# Designing a minibinder against a YbhB/YbcL family protein

Target, a YbhB/YbcL family Raf kinase inhibitor-like protein from Halobacteriales: MISRRSFVVATCGVLVAGCSSGSSGTTDTDTDEGPAGTTASTGDGTATTETGRTDPLTVSTSAFDDGESIPERYTGAGEDVSPPLTVESVPADAETLAVVVDDPDANDYLHWLIWNIPADRTEIPEGIPRTATVDSLDGARQGTNDFGGLGYRGPLPPTDDGPHTYRFTTVAVDTTLDVESGAGRDALESALDGRIVNRHRFTGEFEQ

Starting minibinder, 76 residues: MPFTLEEAKKILEERTKKYIVAVTFRKGDEEKTAFFMPYGLSDLLYKLVAEGWEAVSFEKRLKNGEWVPIEVERLQ

A model of the two together, with the target as the first chain:
């Protein structure tokens, strides 16, 4: 029923506006949606050195414990600002970080897409503005969420749907990515191919 | 027959309070589906319509994960 082309497949460069400052957006000709619509991580357990896996990436938030309730401040029921992130460890080979927040209980609904965060940042403050670039993070770029806007939009699941689990995934990347602000998930994932050093995920829950 | 922007907005405002809503859009020979949740309707719906997409059908997701059509009486 719902076609495999449900994701904005741009056979002719269809765009959600704001894909780059110049062009109509995300092209669905990136036909490699990548098994992305799926949950989880693509490529966890990536190639490692002989002594084990890659250097760890560990990210947490001071706003809630992993698996616990997301405070209203960071949701559509409250102030709807991004939660703070603490980068507790980062691989030596990482140059930048990317963060993806999505809702697997709503077809992987994208709430936040941000990349090119300098890997040496130990704190990402709450309330990242909904802008194409983030000056406080050395020009980190934000993508278009599934609500159609830039940056973070917090949880606000339907009232009769029960609690949703939100995934906060951080990706350590070995380079600065040449992906224009306003890009969607598929464009970011294509640019990440072969560039991921490690990733880390924590979750939170919210119910209306 | 496609829904107007105002018709689609009204349907989404009412139904996304309780359900995740899948909307099928058409532009020429192309179709795509977008999912809507309570407070994203204004941005995404307006962007798609401004790009020439027209809403043609609505489905809601039940708690068991099943998608069912939303039957809507059209306004003239």
């Amino acid at each position: 029923m719902i076609s495999r082309r449900s994701f904005v497949v741009a056979t002719c460069g269809v765009l959600v506006a704001g894909c780059s400052s110049g062009s109509s957006g995300t092209t669905d000709t990136d036909t490699d949606e990548g098994p992305a619509g799926t949950t989880a991580s693509t490529g966890d357990g990536t190639a490692t050195t002989e002594t084990g896996r890659t250097d760890p990436l560990t990210v947490s938030t001071s706003a809630f414990d992993d698996g616990e309730s997301i405070p209203e401040r960071y949701t559509g029921a409250g102030e709807d600002v991004s939660p703070p992130l603490t980068v507790e460890s980062v691989p030596a080979d990482a140059e930048t970080l990317a963060v993806v927040v999505d809702d697997p209980d709503a077809n992987d609904y994208l709430h936040w897409l941000i990349w090119n965060i300098p890997a040496d940042r130990t704190e990402i403050p709450e309330g990242i503005p909904r802008t194409a670039t983030v000056d406080s993070l050395d020009g980190a770029r934000q993508g278009t969420n599934d609500f159609g806007g830039l940056g973070y939009r917090g949880p606000l699941p339907p009232t009769d749907d029960g609690p949703h689990t939100y995934r906060f995934t951080t990706v350590a990347v070995d380079t600065t990515l040449d992906v224009e602000s306003g890009a969607g998930r598929d464009a970011l994932e294509s640019a990440l191919d072969g560039r991921i050093v490690n990733r880390h995920r924590f979750t939170g829950e919210f119910e209306q | 027959m496609p829904f107007t922007l105002e018709e689609a907005k009204k349907i989404l405002e009412e139904r996304t309070k309780k359900y995740i809503v899948a909307v099928t859009f058409r532009k020429g020979d192309e179709e795509k589906t977008a999912f809507f949740m309570p407070y994203g309707l204004s941005d995404l719906l307006y962007k798609l319509v401004a790009e020439g997409w027209e809403a043609v059908s609505f489905e809601k997701r039940l708690k068991n994960g099943e998608w069912v059509p939303i039957e809507v009486e059209r306004l003239q």

The site consisted mostly of target loops. Target Ala106, Tyr109, Phe147, Leu156 and Pro158 offered a largely nonpolar surface to binder Ile20, Phe35, Met37, Pro38 and Tyr39. Nearby, target Arg153 paired with binder Asp43, and target Asp161 with binder Arg61. The exposed backbone of target Phe147 and Thr159 supplied hydrogen bonds.

All structures and binding changes were computed rather than measured, reflecting how a prediction model rated each variant's interface. Each round mutated the best binder so far, called the template.

## The binder's loops and second strand

Round 1 changed Tyr19 to Val, and the variant scored below the template. Either side chain only grazed target Pro158, but the binder shifted and its Tyr39 lost a hydrogen bond to the backbone of target Gly154. Binder Tyr19 may therefore have mattered through the shape of its loop.

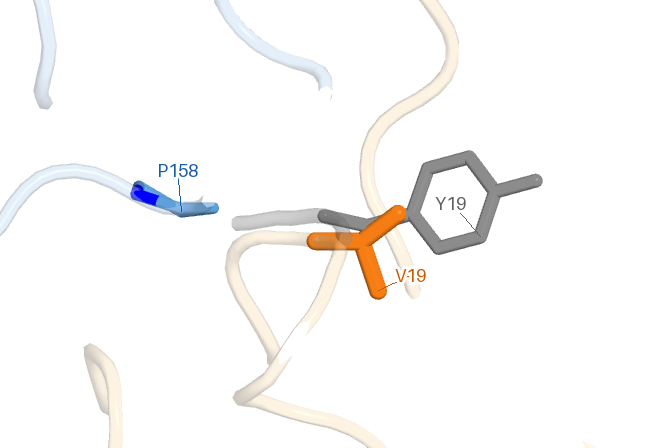
Tyr19 to Val beside target Pro158, with the old side chain in gray, the new one in orange and the target in blue. Here and below, any dashes link polar atoms that lie close in one sampled model; some don't hold up in repeat predictions, and the text doesn't count them.

Round 2 combined Phe36 to Gln with Tyr39 to Asn, and predicted affinity decreased sharply. No reliable pose emerged. Binder Phe36 had only brushed target Tyr109, whereas Tyr39 had lain against target Gly76, Phe147, Arg153 and Leu156. Losing that packing was a plausible cause, although the mutations were not tested separately.

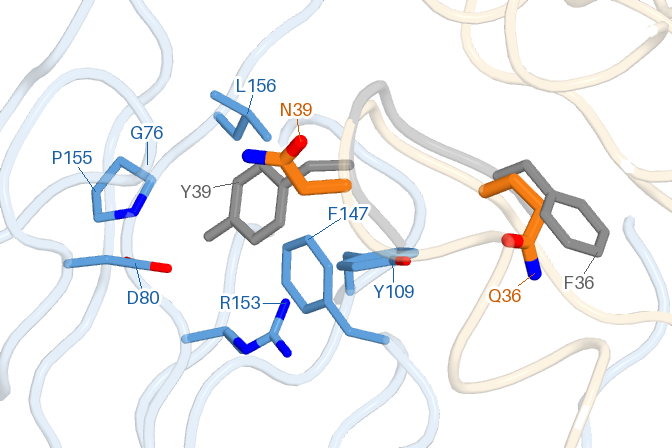
Tyr39 to Asn and Phe36 to Gln, with target Gly76, Tyr109, Phe147, Arg153 and Leu156.

In round 3, Phe35 to Met outperformed the template in silico and was carried forward. Methionine kept the packing against target Asn107 and Tyr109 and the backbone hydrogen bond to the latter, while also reaching target Phe7 and Ala106. Its flexible chain probably fitted this surface better than a rigid ring. Elsewhere, binder Lys18 gained a backbone hydrogen bond with target Asp160.

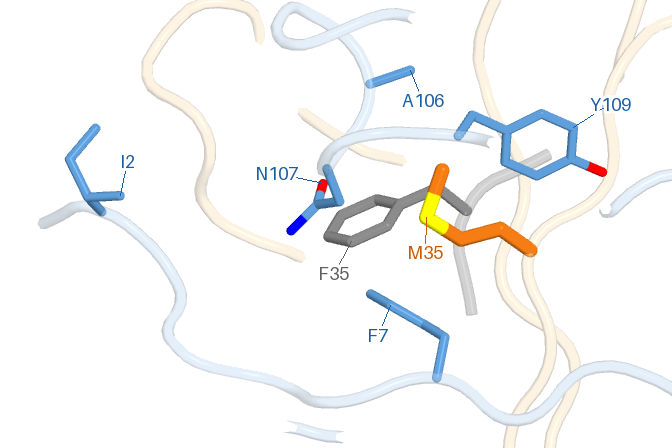
Phe35 to Met among target Phe7, Ala106, Asn107 and Tyr109.

## The second helix and the loop around target Phe147

Round 4 paired Lys32 to Phe with Asp43 to Glu; the variant was predicted to bind more tightly and became the template. Binder Phe32 kept contact with target Val8 and added Leu15. The longer acid at position 43 retained the salt bridge to target Arg153, reached target Gly149 and formed a backbone hydrogen bond with target Phe147. Either mutation could have supplied the gain.

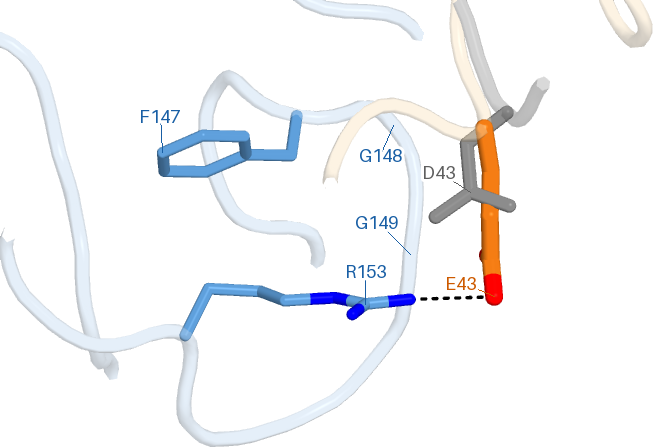
Asp43 to Glu with target Phe147, Gly148, Gly149 and Arg153.

Round 5 introduced Phe36 to Ile, Leu44 to Val and Lys47 to Val, which together scored far below the template. Position 36 still only skimmed target Tyr109. Binder positions 44 and 47 lost their hydrogen bonds to the backbone of target Phe147 and Gly148, touching target Ala10 and Cys12 instead. The helix appeared to have lost part of its hold on that loop.

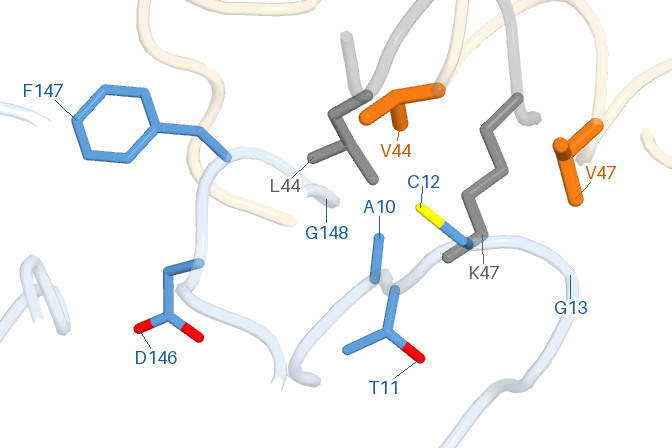
Leu44 to Val and Lys47 to Val, with target Ala10, Cys12, Phe147 and Gly148.

In round 6, Glu43 to Leu with Glu59 to Arg was expected to hurt binding greatly. Leucine could not pair with target Arg153 and made no lasting contact, while binder Arg59 met target Pro158. The binder moved, losing backbone hydrogen bonds with target Val8 and Asp160. Either change in charge might have displaced it.

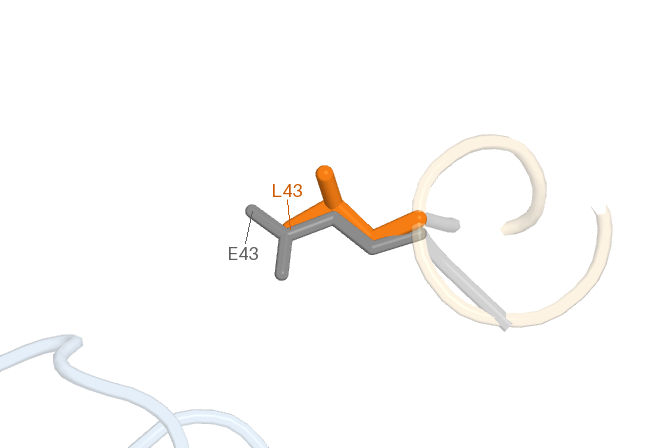
Glu43 to Leu, with the old binder laid onto the new pose and no target residue near enough to draw.

Round 7 tried Ala22 to Glu and Glu43 to Lys, and predicted affinity fell steeply. The binder could not be placed with confidence. A charge had replaced the small side chain against target Phe7, and a positive residue had replaced the partner of target Arg153. Both burial of charge and repulsion were plausible penalties.

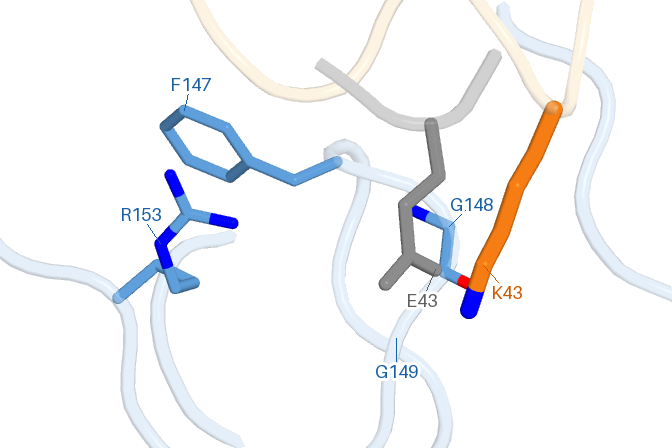
Glu43 to Lys with target Phe147, Gly148, Gly149 and Arg153.

Round 8 changed only Leu44 to Ile, which underperformed the template in silico by a wide margin. Isoleucine rested against target Phe147 and Gly148, but the backbone hydrogen bond with Phe147 disappeared, and added packing by binder Tyr39 did not compensate. Like valine in round 5, isoleucine branches next to the backbone, which may have kept the helix from seating properly.

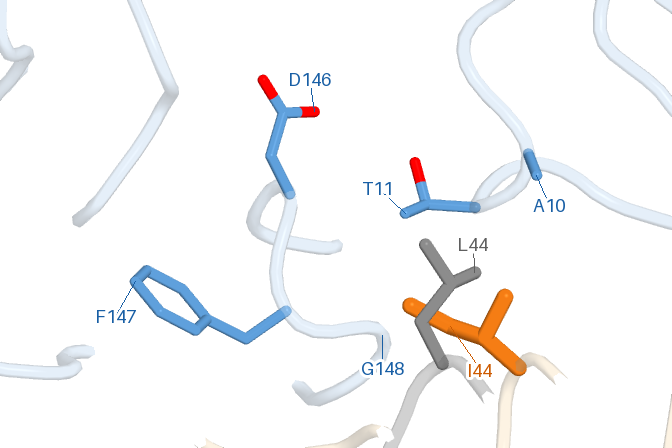
Leu44 to Ile near target Ala10, Asp146, Phe147 and Gly148.

## The loop between the second strand and second helix

Round 9 combined Leu41 to Ala with Trp53 to Arg and scored level with the template, which was retained. Alanine gave up leucine's packing against target Phe147 and Leu156 and its backbone hydrogen bond to target Arg153. Binder position 53 still touched target Leu15. The contacts did not explain why these losses cost so little.

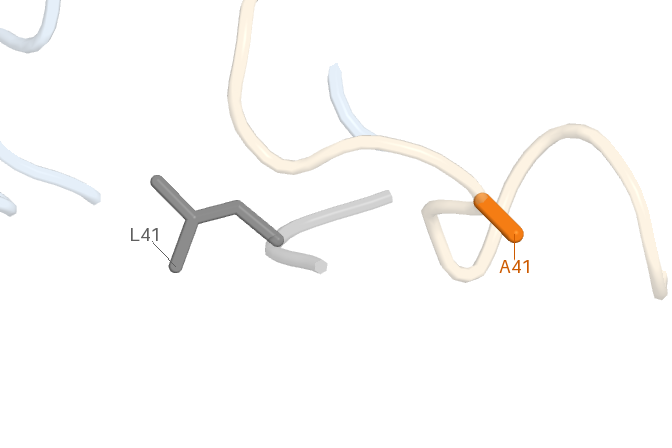
Leu41 to Ala, with the old binder superimposed on the new pose and no target residue within drawing range.

In round 10, the variant with Met37 to Trp and Trp53 to Phe was predicted to bind far more weakly. It had no dependable pose. Binder Met37 had fitted among target Tyr109, Phe147 and Pro158, where a bulky indole may have lacked room. The smaller ring at position 53, previously beside target Leu15, could also have contributed.

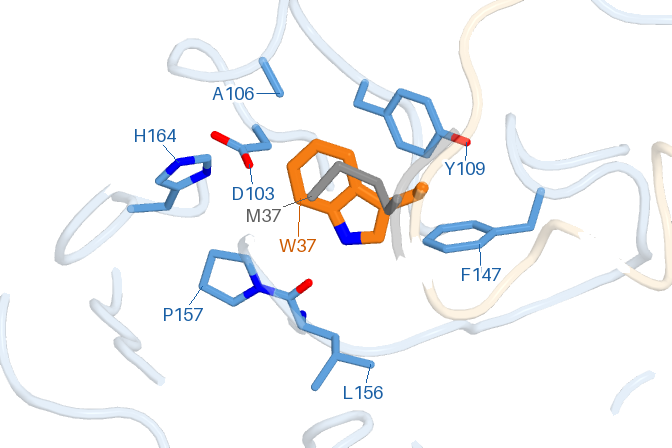
Met37 to Trp with target Ala106, Tyr109, Phe147 and Leu156.

Round 11 brought Leu41 to Met and Glu43 to Asp, leaving predicted affinity about the same and the template in place. Position 41 disengaged, and binder Asp43 kept only its packing against target Gly148. New contacts, including a hydrogen bond from binder Thr33 to target Arg5, may have offset the missing salt bridge.

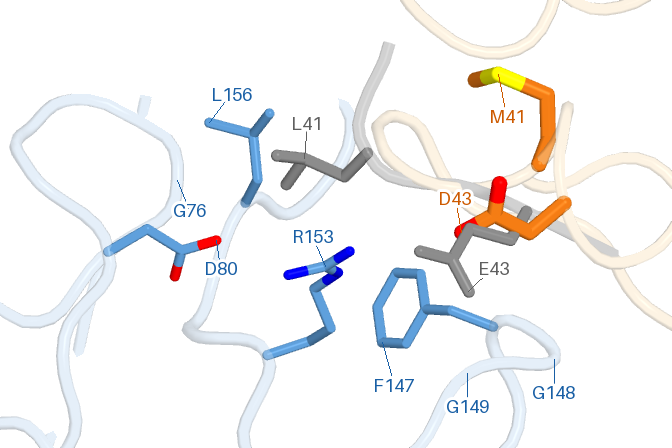
Glu43 to Asp and Leu41 to Met, with target Phe147, Gly148, Arg153 and Leu156.

Round 12 reverted Phe32 to Lys and changed Pro38 to Gly; the result scored above the template and replaced it. Both positions lost packing, 32 against target Val8 and Leu15, and 38 against target Leu156 and Pro158, although binder Lys47 gained contact with target Cys12. These contacts did not account for the improvement. Glycine may have let the loop relax, but its effect was not isolated.

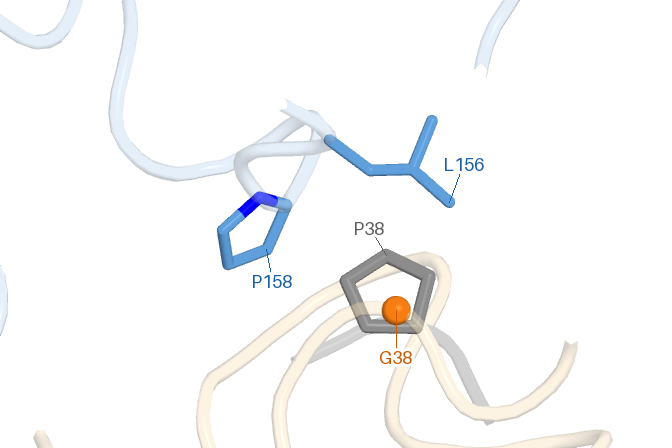
Pro38 to Gly beside target Leu156 and Pro158.

## The first helix, the sheet and their neighbors

In round 13, Lys18 to Tyr greatly decreased predicted affinity. At the end of the first helix, lysine had lain against target Asp160 and shared a backbone hydrogen bond with it. Tyrosine instead contacted target Pro158 and bonded to the backbone of target Leu156 as the pose shifted. The ring seemed to draw the binder into a less favorable position.

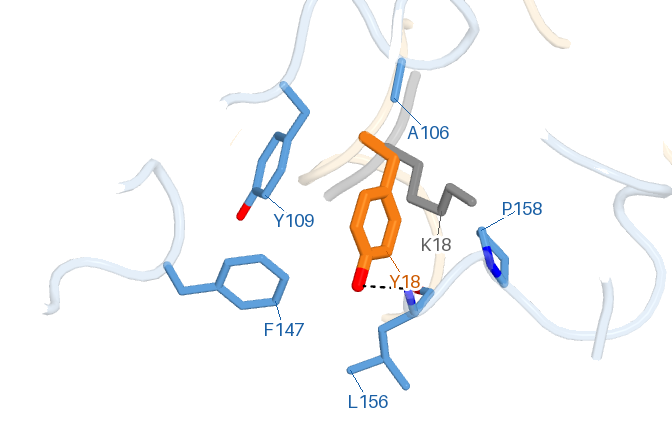
Lys18 to Tyr with target Tyr109, Phe147, Leu156 and Pro158, the old binder laid onto the new pose.

Round 14 tested Thr33 to Gln with Ser57 to Ala, a pair expected neither to help nor to hurt, so the template stayed. Binder Gln33 remained against target Phe7 and formed hydrogen bonds with target Arg5 and the backbone of target Val8. Position 57 stayed out of contact. Hydrogen bonds compete with water, which may explain why adding them brought no clear gain.

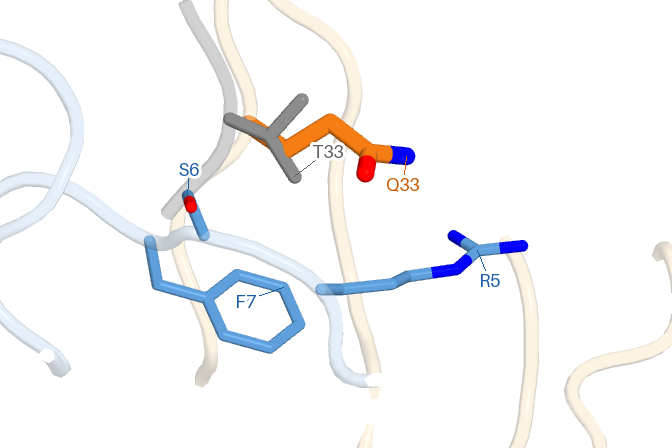
Thr33 to Gln beside target Arg5, Ser6 and Phe7.

Round 15 combined Met35 to Ile, Tyr39 to Trp and Glu43 to Asp, and underperformed in silico. Binder Ile35 lost contact with target Phe7 and Ala106, along with the hydrogen bond to target Tyr109. Binder Tyr39 had no persistent contact in this template, and tryptophan merely grazed target Leu156. Aspartate kept the salt bridge but left target Gly148. The losses pointed toward position 35 without proving it responsible.

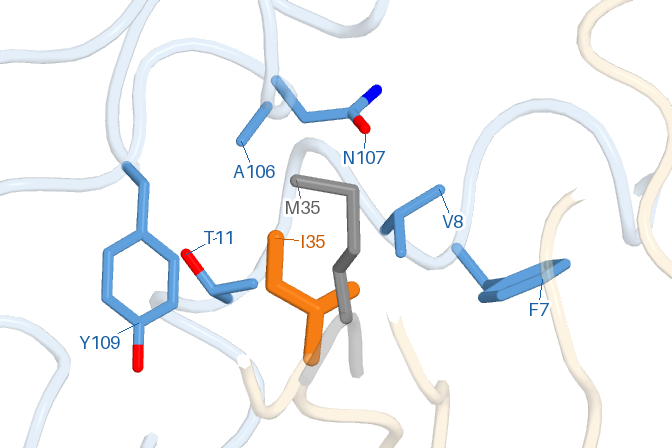
Met35 to Ile among target Phe7, Ala106, Asn107 and Tyr109.

Round 16 introduced Ala8 to Thr, Leu41 to Val and Ser57 to Ala; predicted affinity increased, and all three were carried forward. None of the new side chains steadily touched the target. Binder Leu41 had covered target Gly76, Phe147, Arg153 and Leu156, a patch that binder Tyr39 now occupied. Binder Ser42 also gained packing against target Phe147. The shorter valine may have made room for the tyrosine, although alanine and methionine had also vacated the patch, in other combinations, without a gain.

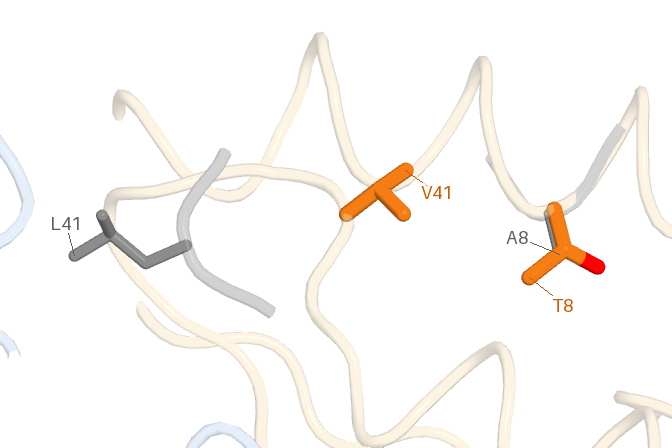
Leu41 to Val and Ala8 to Thr, with the old binder overlaid on the new pose and no target residue close enough to show.

In round 17, Met35 to Trp with Arg61 to His scored below the template. Tryptophan kept most of methionine's contacts but no longer packed against target Tyr109. Histidine, shorter and usually neutral, lost both the salt bridge to target Asp161 and the hydrogen bond to the backbone of target Asp105. Either mutation could have caused the decline.

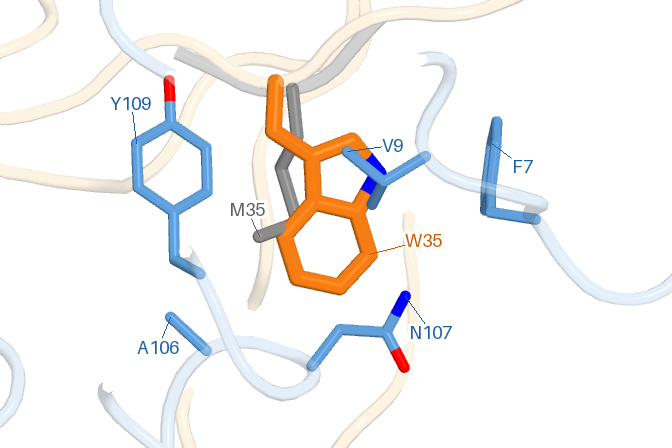
Met35 to Trp with target Phe7, Ala106, Asn107 and Tyr109.

## The interface as a whole

The best design came from round 16 and scored far above the start. It carried Ala8 to Thr, Phe35 to Met, Pro38 to Gly, Leu41 to Val, Asp43 to Glu and Ser57 to Ala.

Final sequence: MPFTLEETKKILEERTKKYIVAVTFRKGDEEKTAMFMGYGVSELLYKLVAEGWEAVAFEKRLKNGEWVPIEVERLQ

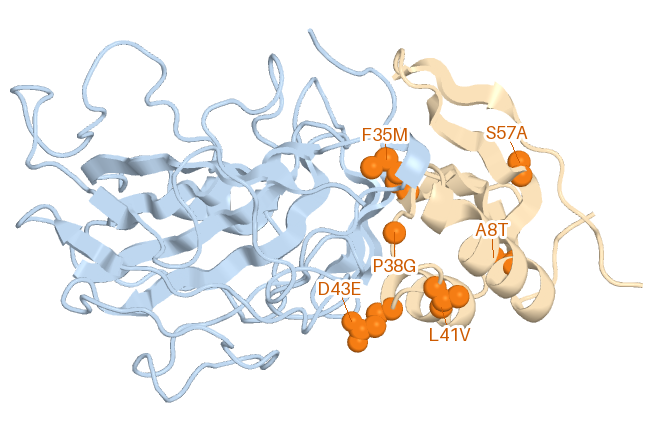
The final complex, with the target in pale blue, the binder in pale orange and the side chains that differ from the start as orange spheres.

The predictions favored flexible, nonpolar side chains around target Ala106 and Tyr109. Binder Met35 had the clearest support, from a single mutation, while Ile20 and Met37 packed alongside it. The best design also placed binder Tyr39 against target Phe147, Arg153 and Leu156, with a hydrogen bond to target Asp80, suggesting a place for a ring with a polar tip.

Around this core, the predictions favored backbone hydrogen bonds and complementary charges. Binder Lys17 and Lys18 held the backbone of target Thr159 and Asp160, while binder Leu44 and Lys47 held that of target Phe147 and Gly148. An acid at binder position 43 suited the neighborhood of target Arg153, although the salt bridge was not always present, and binder Arg61 paired with target Asp161.

The clearest things to avoid in the binder, each predicted to weaken binding on its own, were isoleucine at 44, tyrosine at 18 and valine at 19. Combined mutations argued more tentatively against tryptophan at 35 or 37, isoleucine at 35, asparagine at 39, valine at 44, and giving up the acid at 43 or the arginine at 61.